# Mutations in a minibinder against a Rhizobium transposase

The target is a Mutator family transposase from Rhizobium, possibly a single domain of it.

Target sequence: MILAPAAYGAGSPHRERSKMEELRSITISNERLDDCRDVVEPDLQDLIRTTIASGFSAEEVLIAISELVAEDFAAVVKTPCVH

Starting binder sequence: NPFGIMTKEEKAFVIETLFVISKLLLEEAEELGSEEVLKKVKENLKKGVRIFIKYLSKALKKEPNEDMQNAFDTLKKLLKYMN

This is the structural model for those sequences.
Amino acid sequence: MILAPAAYGAGSPHRERSKMEELRSITISNERLDDCRDVVEPDLQDLIRTTIASGFSAEEVLIAISELVAEDFAAVVKTPCVH
Amino acid sequence: NPFGIMTKEEKAFVIETLFVISKLLLEEAEELGSEEVLKKVKENLKKGVRIFIKYLSKALKKEPNEDMQNAFDTLKKLLKYMN
Repeated sequence: MILAPAAYGAGSPHRERSKMEELRSITISNERLDDCRDVVEPDLQDLIRTTIASGFSAEEVLIAISELVAEDFAAVVKTPCVH
Repeated sequence: NPFGIMTKEEKAFVIETLFVISKLLLEEAEELGSEEVLKKVKENLKKGVRIFIKYLSKALKKEPNEDMQNAFDTLKKLLKYMN
């Protein structure tokens, strides 16, 4: 264990990337967006939690939010642009 | 239309924010562990992401921009993950 160079790294039993690791590796390198994520994440988690507490399943909540996000993608593209 | 009229800078920021939210939703769906829910979330988000990729492709042809190019490349990676 101690003397094997790869053993410290390979001491971890897990060597395969998960789907979650693949997703998390997709980033835009931008400090402003890192700050945005830090603000958005707890609020999104709170929204999910409170909507489940209102009587909806986690499944229903995630699907509904994804529909709203898709609508906003389309709306931004269609929004008139000014300078 | 919740966005009204936007500058190019405002559009870019909202696009990047919607990317952050989309990634967080995919992470929550992965953690939930339901393949059916994940599939439905992916289907909804792909609709919006495809619209943005098409928009960014056209915008980059008219005026190259490093930040928009990075967003375009990142959204293509996200689309590949969702397929």

All structures and outcomes here are computed predictions, and none has been confirmed by experiment.

## E27V+Y81F

The binder's Glu27, in helix 1, touches target Met20 and Leu23, while its Tyr81, in helix 3, meets target Glu22, Leu23 and Ile26. What happens when both become more hydrophobic?

Predicted binding stays about the same, so the starting design remains the running best. Val27 keeps only Met20 and Phe81 adds target Lys19, suggesting that neither lost polar group is essential.

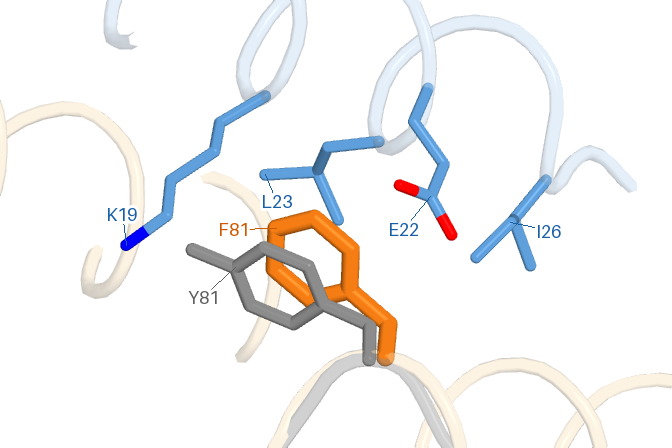
Y81F beside target Lys19, Glu22, Leu23 and Ile26, with the old side chain gray, the new one orange and target residues blue. The close-ups each come from a single predicted structure, whose polar contacts are dashed; the text follows the consensus of the predictions, so the two can differ.

## E31F

Binder Glu31, in helix 1, rests on target Met20 and forms a salt bridge with Arg24. How does an aromatic ring compare?

The computed effect is neutral, and Glu31 stays. Phe31 lies against target Ala4 and Ala7 instead, perhaps trading one interaction for another of similar worth.

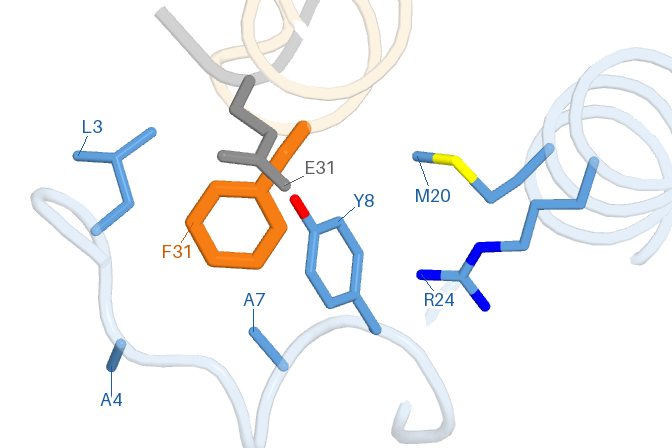
E31F with target Ala4, Ala7, Met20 and Arg24.

## F13G

In binder helix 1, Phe13 leans on target Arg32. What follows from removing its side chain?

The mutation is predicted to strengthen binding and enters the running best. Gly13 makes no steady contact, but binder Val20 gains target Cys36 and Val40, and binder Ile15 gains target Val76. The bulky ring may have kept the helix from settling against the target.

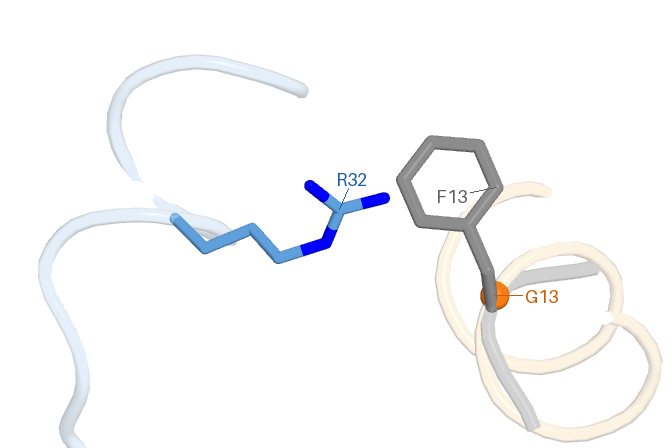
F13G beside target Arg32.

## I51F

Binder Ile51, in helix 2, contacts target Ala74 and Val77. Does a larger hydrophobic residue change anything?

Predicted binding hardly moves, and Ile51 is retained. Phe51 touches only Ala74, so its extra bulk finds no new partner.

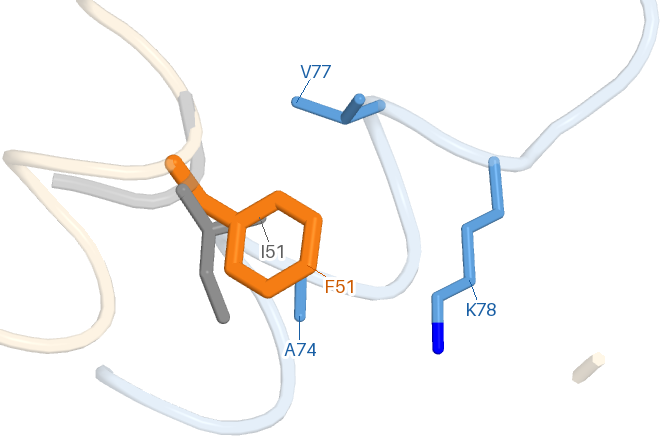
I51F near target Ala74, Val77 and Lys78.

## K8I

Early in binder helix 1, Lys8 sits against target Cys81. How does an uncharged, branched side chain fare?

It gives a comparable predicted binder and is not kept. Ile8 also touches Cys81, so this contact probably does not depend on charge.

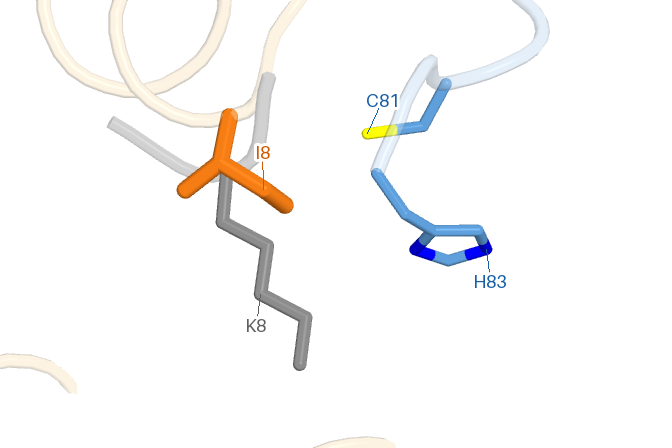
K8I with target Cys81 and His83.

## E16D

Glu16 of binder helix 1 forms a salt bridge with target Arg32 and touches Leu33. What if the acid is one carbon shorter?

The change is computed to be neutral, leaving Glu16 in place. Asp16 preserves both interactions, so either length appears sufficient.

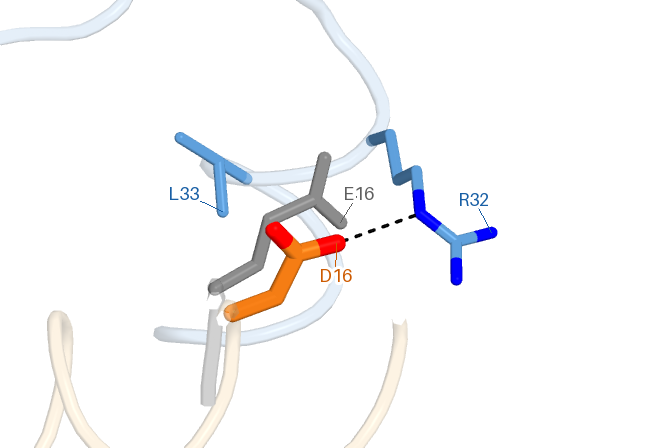
E16D beside target Arg32 and Leu33.

## G48F

Binder Gly48, in helix 2, only grazes target Ala70 and Phe73. What does adding a ring here do?

It is predicted to weaken binding greatly, and Gly48 stays. Phe48 contacts both residues, but binder Val49 loses target Phe73 and binder Ile51 loses target Ala74. Glycine probably allows a close approach between helices that the ring obstructs.

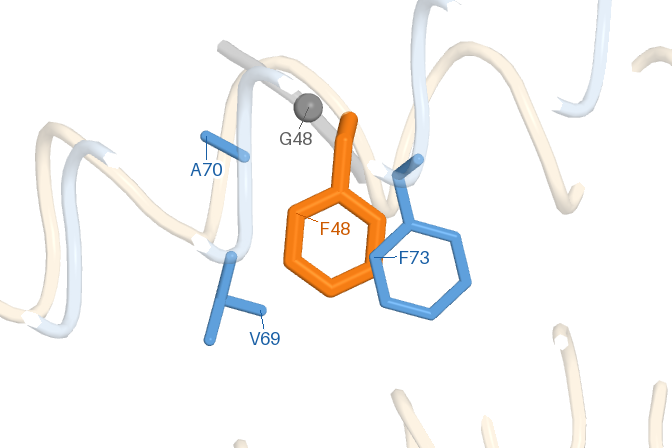
G48F with target Val69, Ala70 and Phe73.

## V49Y+K77Y

The binder's Val49, in helix 2, touches target Phe73, and its Lys77, in helix 3, touches target Ile26. What comes of placing tyrosine at both?

Predicted binding is much as before, and neither is adopted. Tyr49 keeps Phe73, while Tyr77 has no stable partner. New contacts with target Met1 and Tyr8 may offset the hydrogen bonds that binder Lys23 loses.

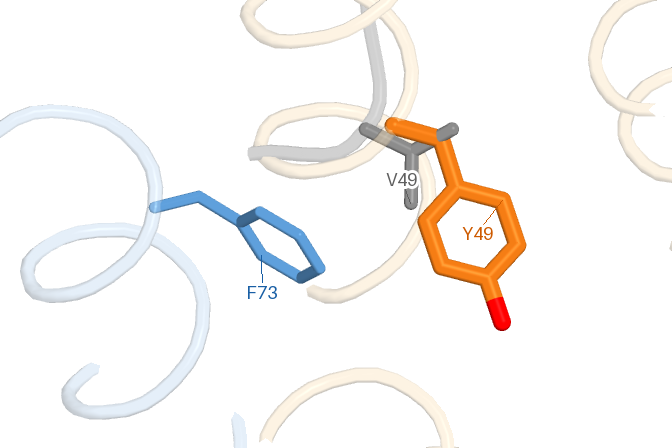
V49Y beside target Phe73, with the old binder superimposed on the new pose.

## K23V

Binder Lys23, in helix 1, touches target Leu23 and Ile26, hydrogen-bonds to the backbone of Arg24 and Ile26, and lies near Arg37. How does valine compare?

This variant is a better predicted binder and becomes the running best. Val23 keeps target Leu23, which binder Leu78 now also reaches. Relief of the repulsion between lysine and target Arg37 plausibly outweighs the lost hydrogen bonds.

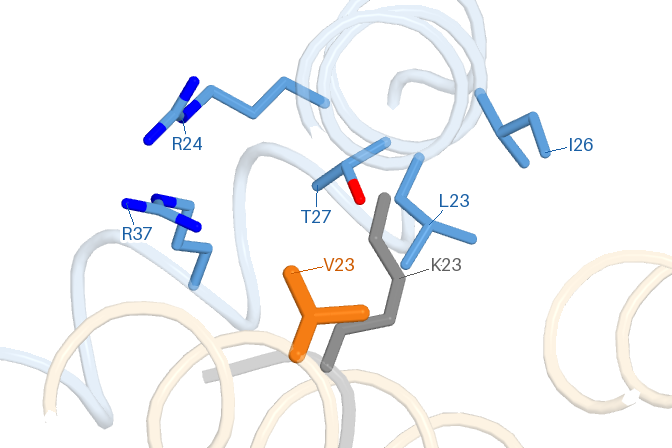
K23V among target Leu23, Arg24, Ile26 and Arg37.

## Y55K

Tyr55, in binder helix 2, lies against target Val77. Does exchanging its ring for a flexible, charged chain matter?

Little changes in predicted binding, so Tyr55 remains. Lys55 still touches Val77, presumably through the hydrocarbon part of its side chain.

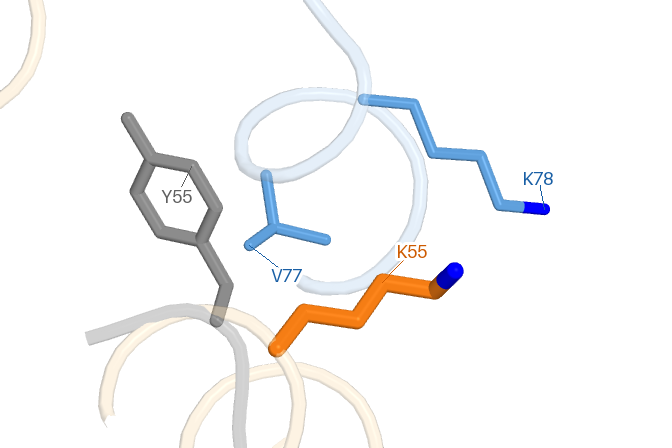
Y55K near target Val77 and Lys78.

## F19I+F52T

Binder Phe19, in helix 1, contacts target Leu33, and binder Phe52, in helix 2, contacts target Phe73, Val76 and Val77. What happens when both shrink?

The pair is computed to be favorable and is carried forward. Ile19 only brushes target Ile26 and Phe73, while Thr52 keeps Phe73 and Val77. Binder Lys8 and Lys11 gain target Cys81, and binder Ile21 gains target Val69. Less bulk may improve the overall fit, though neither mutation can be credited alone.

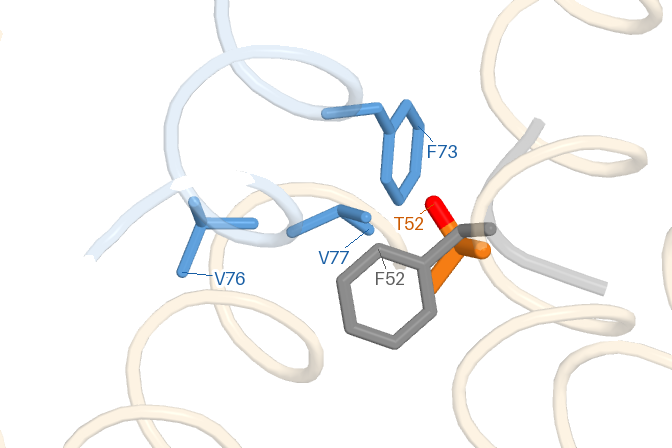
F52T with target Phe73, Val76 and Val77.

## N1S

Asn1, in the binder's opening loop, hydrogen-bonds to target Thr79 and the backbone of Ala75. What does the shorter serine do?

The variant is about level in predicted binding and is set aside. Ser1 has no lasting contact, which suggests that these terminal hydrogen bonds contribute little.

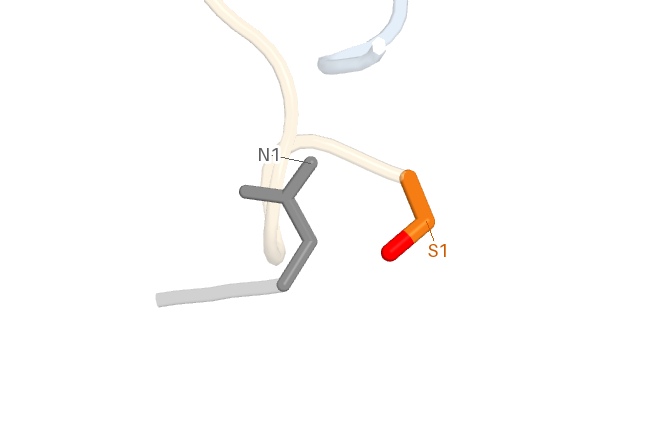
N1S with the old binder overlaid on the new pose and no target residue near enough to draw.

## L25K

Binder Leu25, in helix 1, nestles against target Ile65 and Ser66. How does lysine fare here?

The result is a far poorer predicted binder, and Leu25 stays. No reliable bound arrangement emerges, so new contacts cannot be described. A likely cause is the cost of burying a charge in largely hydrophobic surroundings.

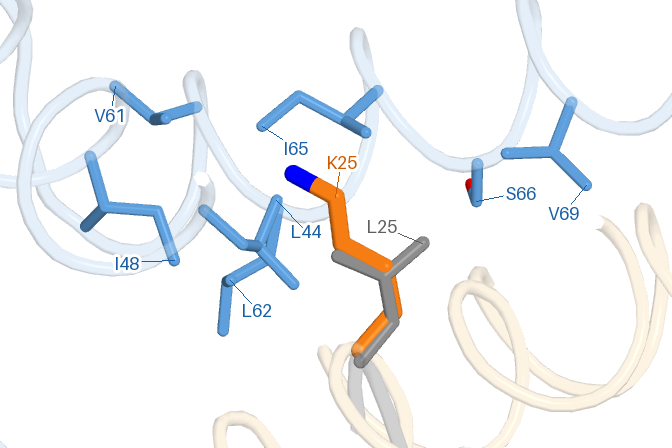
L25K overlaid on the earlier design's pose, among target Leu44, Ile48, Ile65, Ser66 and Val69.

## V37S+K77V

The binder's Val37, in helix 2, meets target Glu59 and Leu62, while its Lys77 now only skims target Ile26. What if the first turns polar and the second hydrophobic?

There is no clear predicted difference, and the running best stands. Ser37 keeps only Glu59, while Val77 rests on Ile26, so a loss and a gain may cancel.

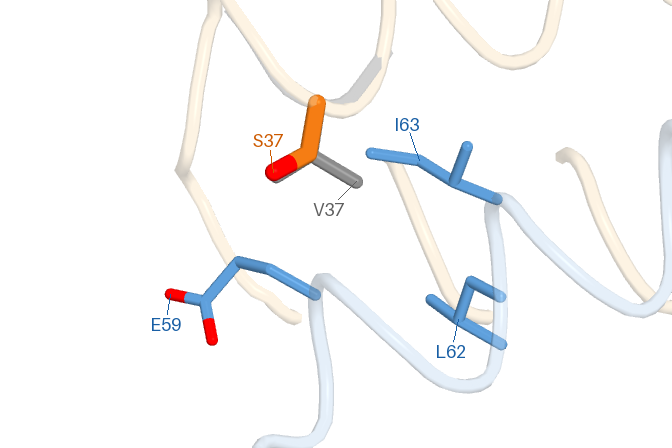
V37S near target Glu59, Leu62 and Ile63.

## N1S+K40I

Binder Asn1 bonds to target Ala75 and Thr79, and binder Lys40, in helix 2, touches target Ile63. How does serine at the terminus fare alongside isoleucine at 40?

Together they are computed to be neutral, and neither is kept. Ser1 hydrogen-bonds to Thr79 this time, and Ile40 holds Ile63, so both appear to fill much of the old roles.

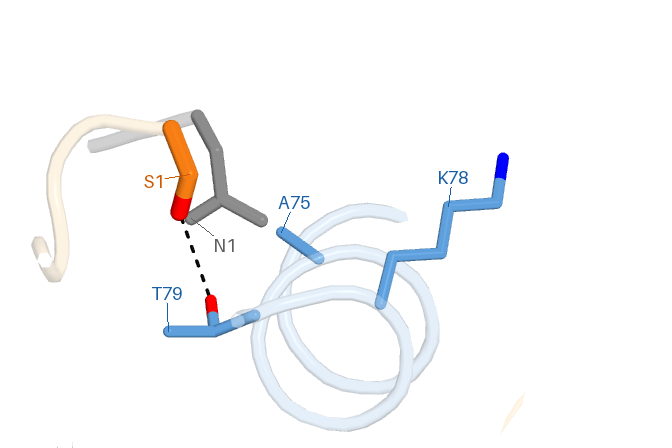
N1S with target Ala75, Lys78 and Thr79.

## V14Y+E31V

In binder helix 1, Val14 touches target Val76, while Glu31 contacts target Ala4 and Met20 and pairs with Arg24. What results from enlarging one and neutralizing the other?

Predicted binding is essentially unchanged, as is the running best. Tyr14 keeps Val76, and Val31 scarcely reaches Met20. As with E31F, the salt bridge seems dispensable.

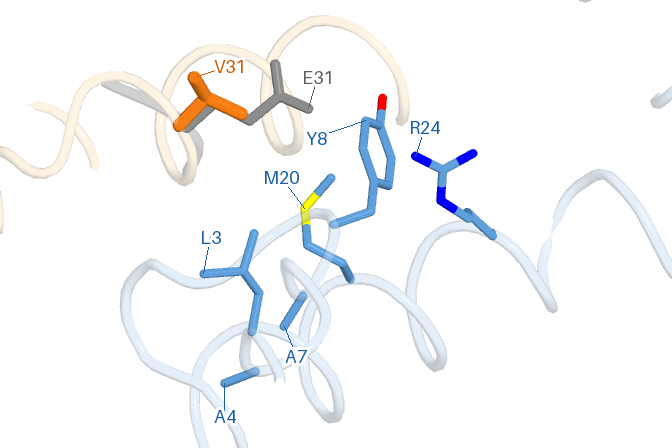
E31V with target Ala4, Met20 and Arg24.

## I51L+Y81H

Binder Ile51 now touches target Val77, and binder Tyr81 meets target Lys19, Glu22 and Leu23. How do an isomer and a smaller ring compare?

They make a similar predicted binder and are not adopted. Leu51 shifts to target Ala74, while His81 keeps its neighbors and hydrogen-bonds to Glu22. That added bond brings no evident net benefit.

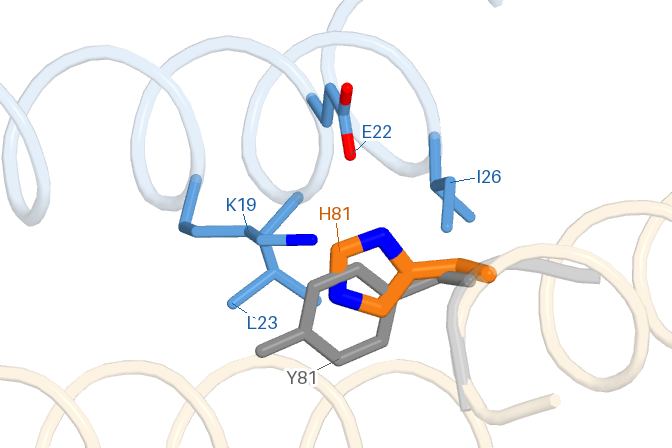
Y81H beside target Lys19, Glu22 and Leu23.

## T52I

Binder Thr52 lies against target Phe73 and Val77. Does a fully hydrophobic branched residue behave differently?

The computed outcome is about even, and Thr52 stays. Ile52 touches target Phe73 and Val76, so the threonine hydroxyl is probably not required.

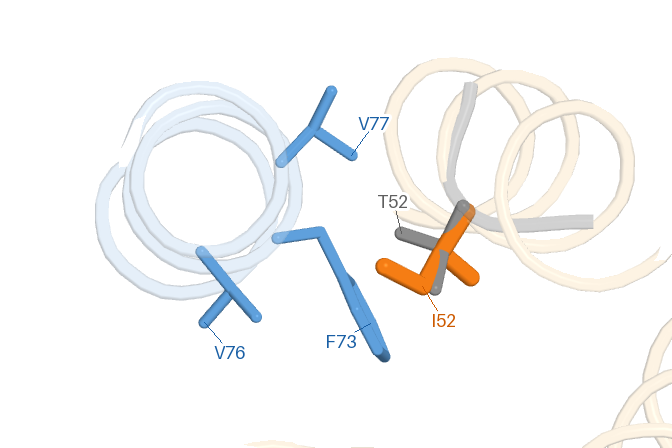
T52I with target Phe73, Val76 and Val77.

## F13G+F19I+K23V+F52T

The best design overall carries these four mutations and is a far better predicted binder than the start.

Final binder sequence: NPFGIMTKEEKAGVIETLIVISVLLLEEAEELGSEEVLKKVKENLKKGVRITIKYLSKALKKEPNEDMQNAFDTLKKLLKYMN

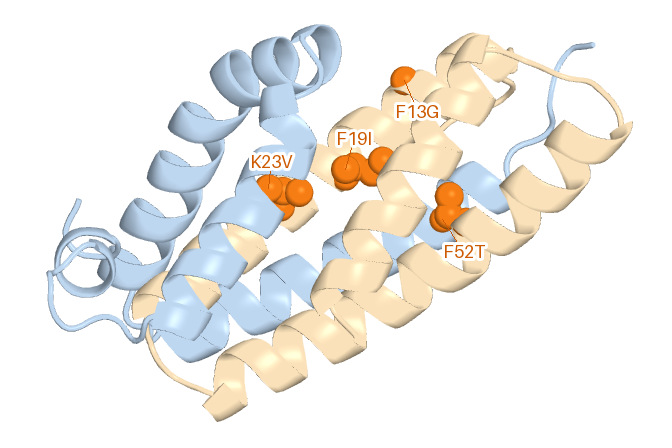
The final complex, with the target pale blue, the binder pale orange and side chains that differ from the start as orange spheres.

## What this target wants from a binder

The predictions favor a largely hydrophobic face on binder helix 1. Its Val20 and Leu24 cover the area around target Val40, while its Leu18, Ile21 and Leu25 follow the target helix from Ile65 to Phe73. Binder helix 2 meets that same helix through Val41, Leu45, Val49 and a hydrogen bond from Asn44 to target Ser66. Binder Met6 and Lys11 bond to the backbone near the target's C terminus, and either acid at binder position 16 pairs with target Arg32. Many of these contacts are never varied, so their individual worth is uncertain.

Among the binder positions that are varied, the predictions favor modest size: glycine at 13 and 48, valine at 23, leucine at 25, and isoleucine at 19 together with threonine or isoleucine at 52. Binder positions 1, 8, 31, 51, 55, 77 and 81 tolerate the replacements tried without clear gain. The predictions argue against lysine at 23, near target Arg37, and a bulky ring at 13, and most strongly against lysine at 25 or phenylalanine at 48.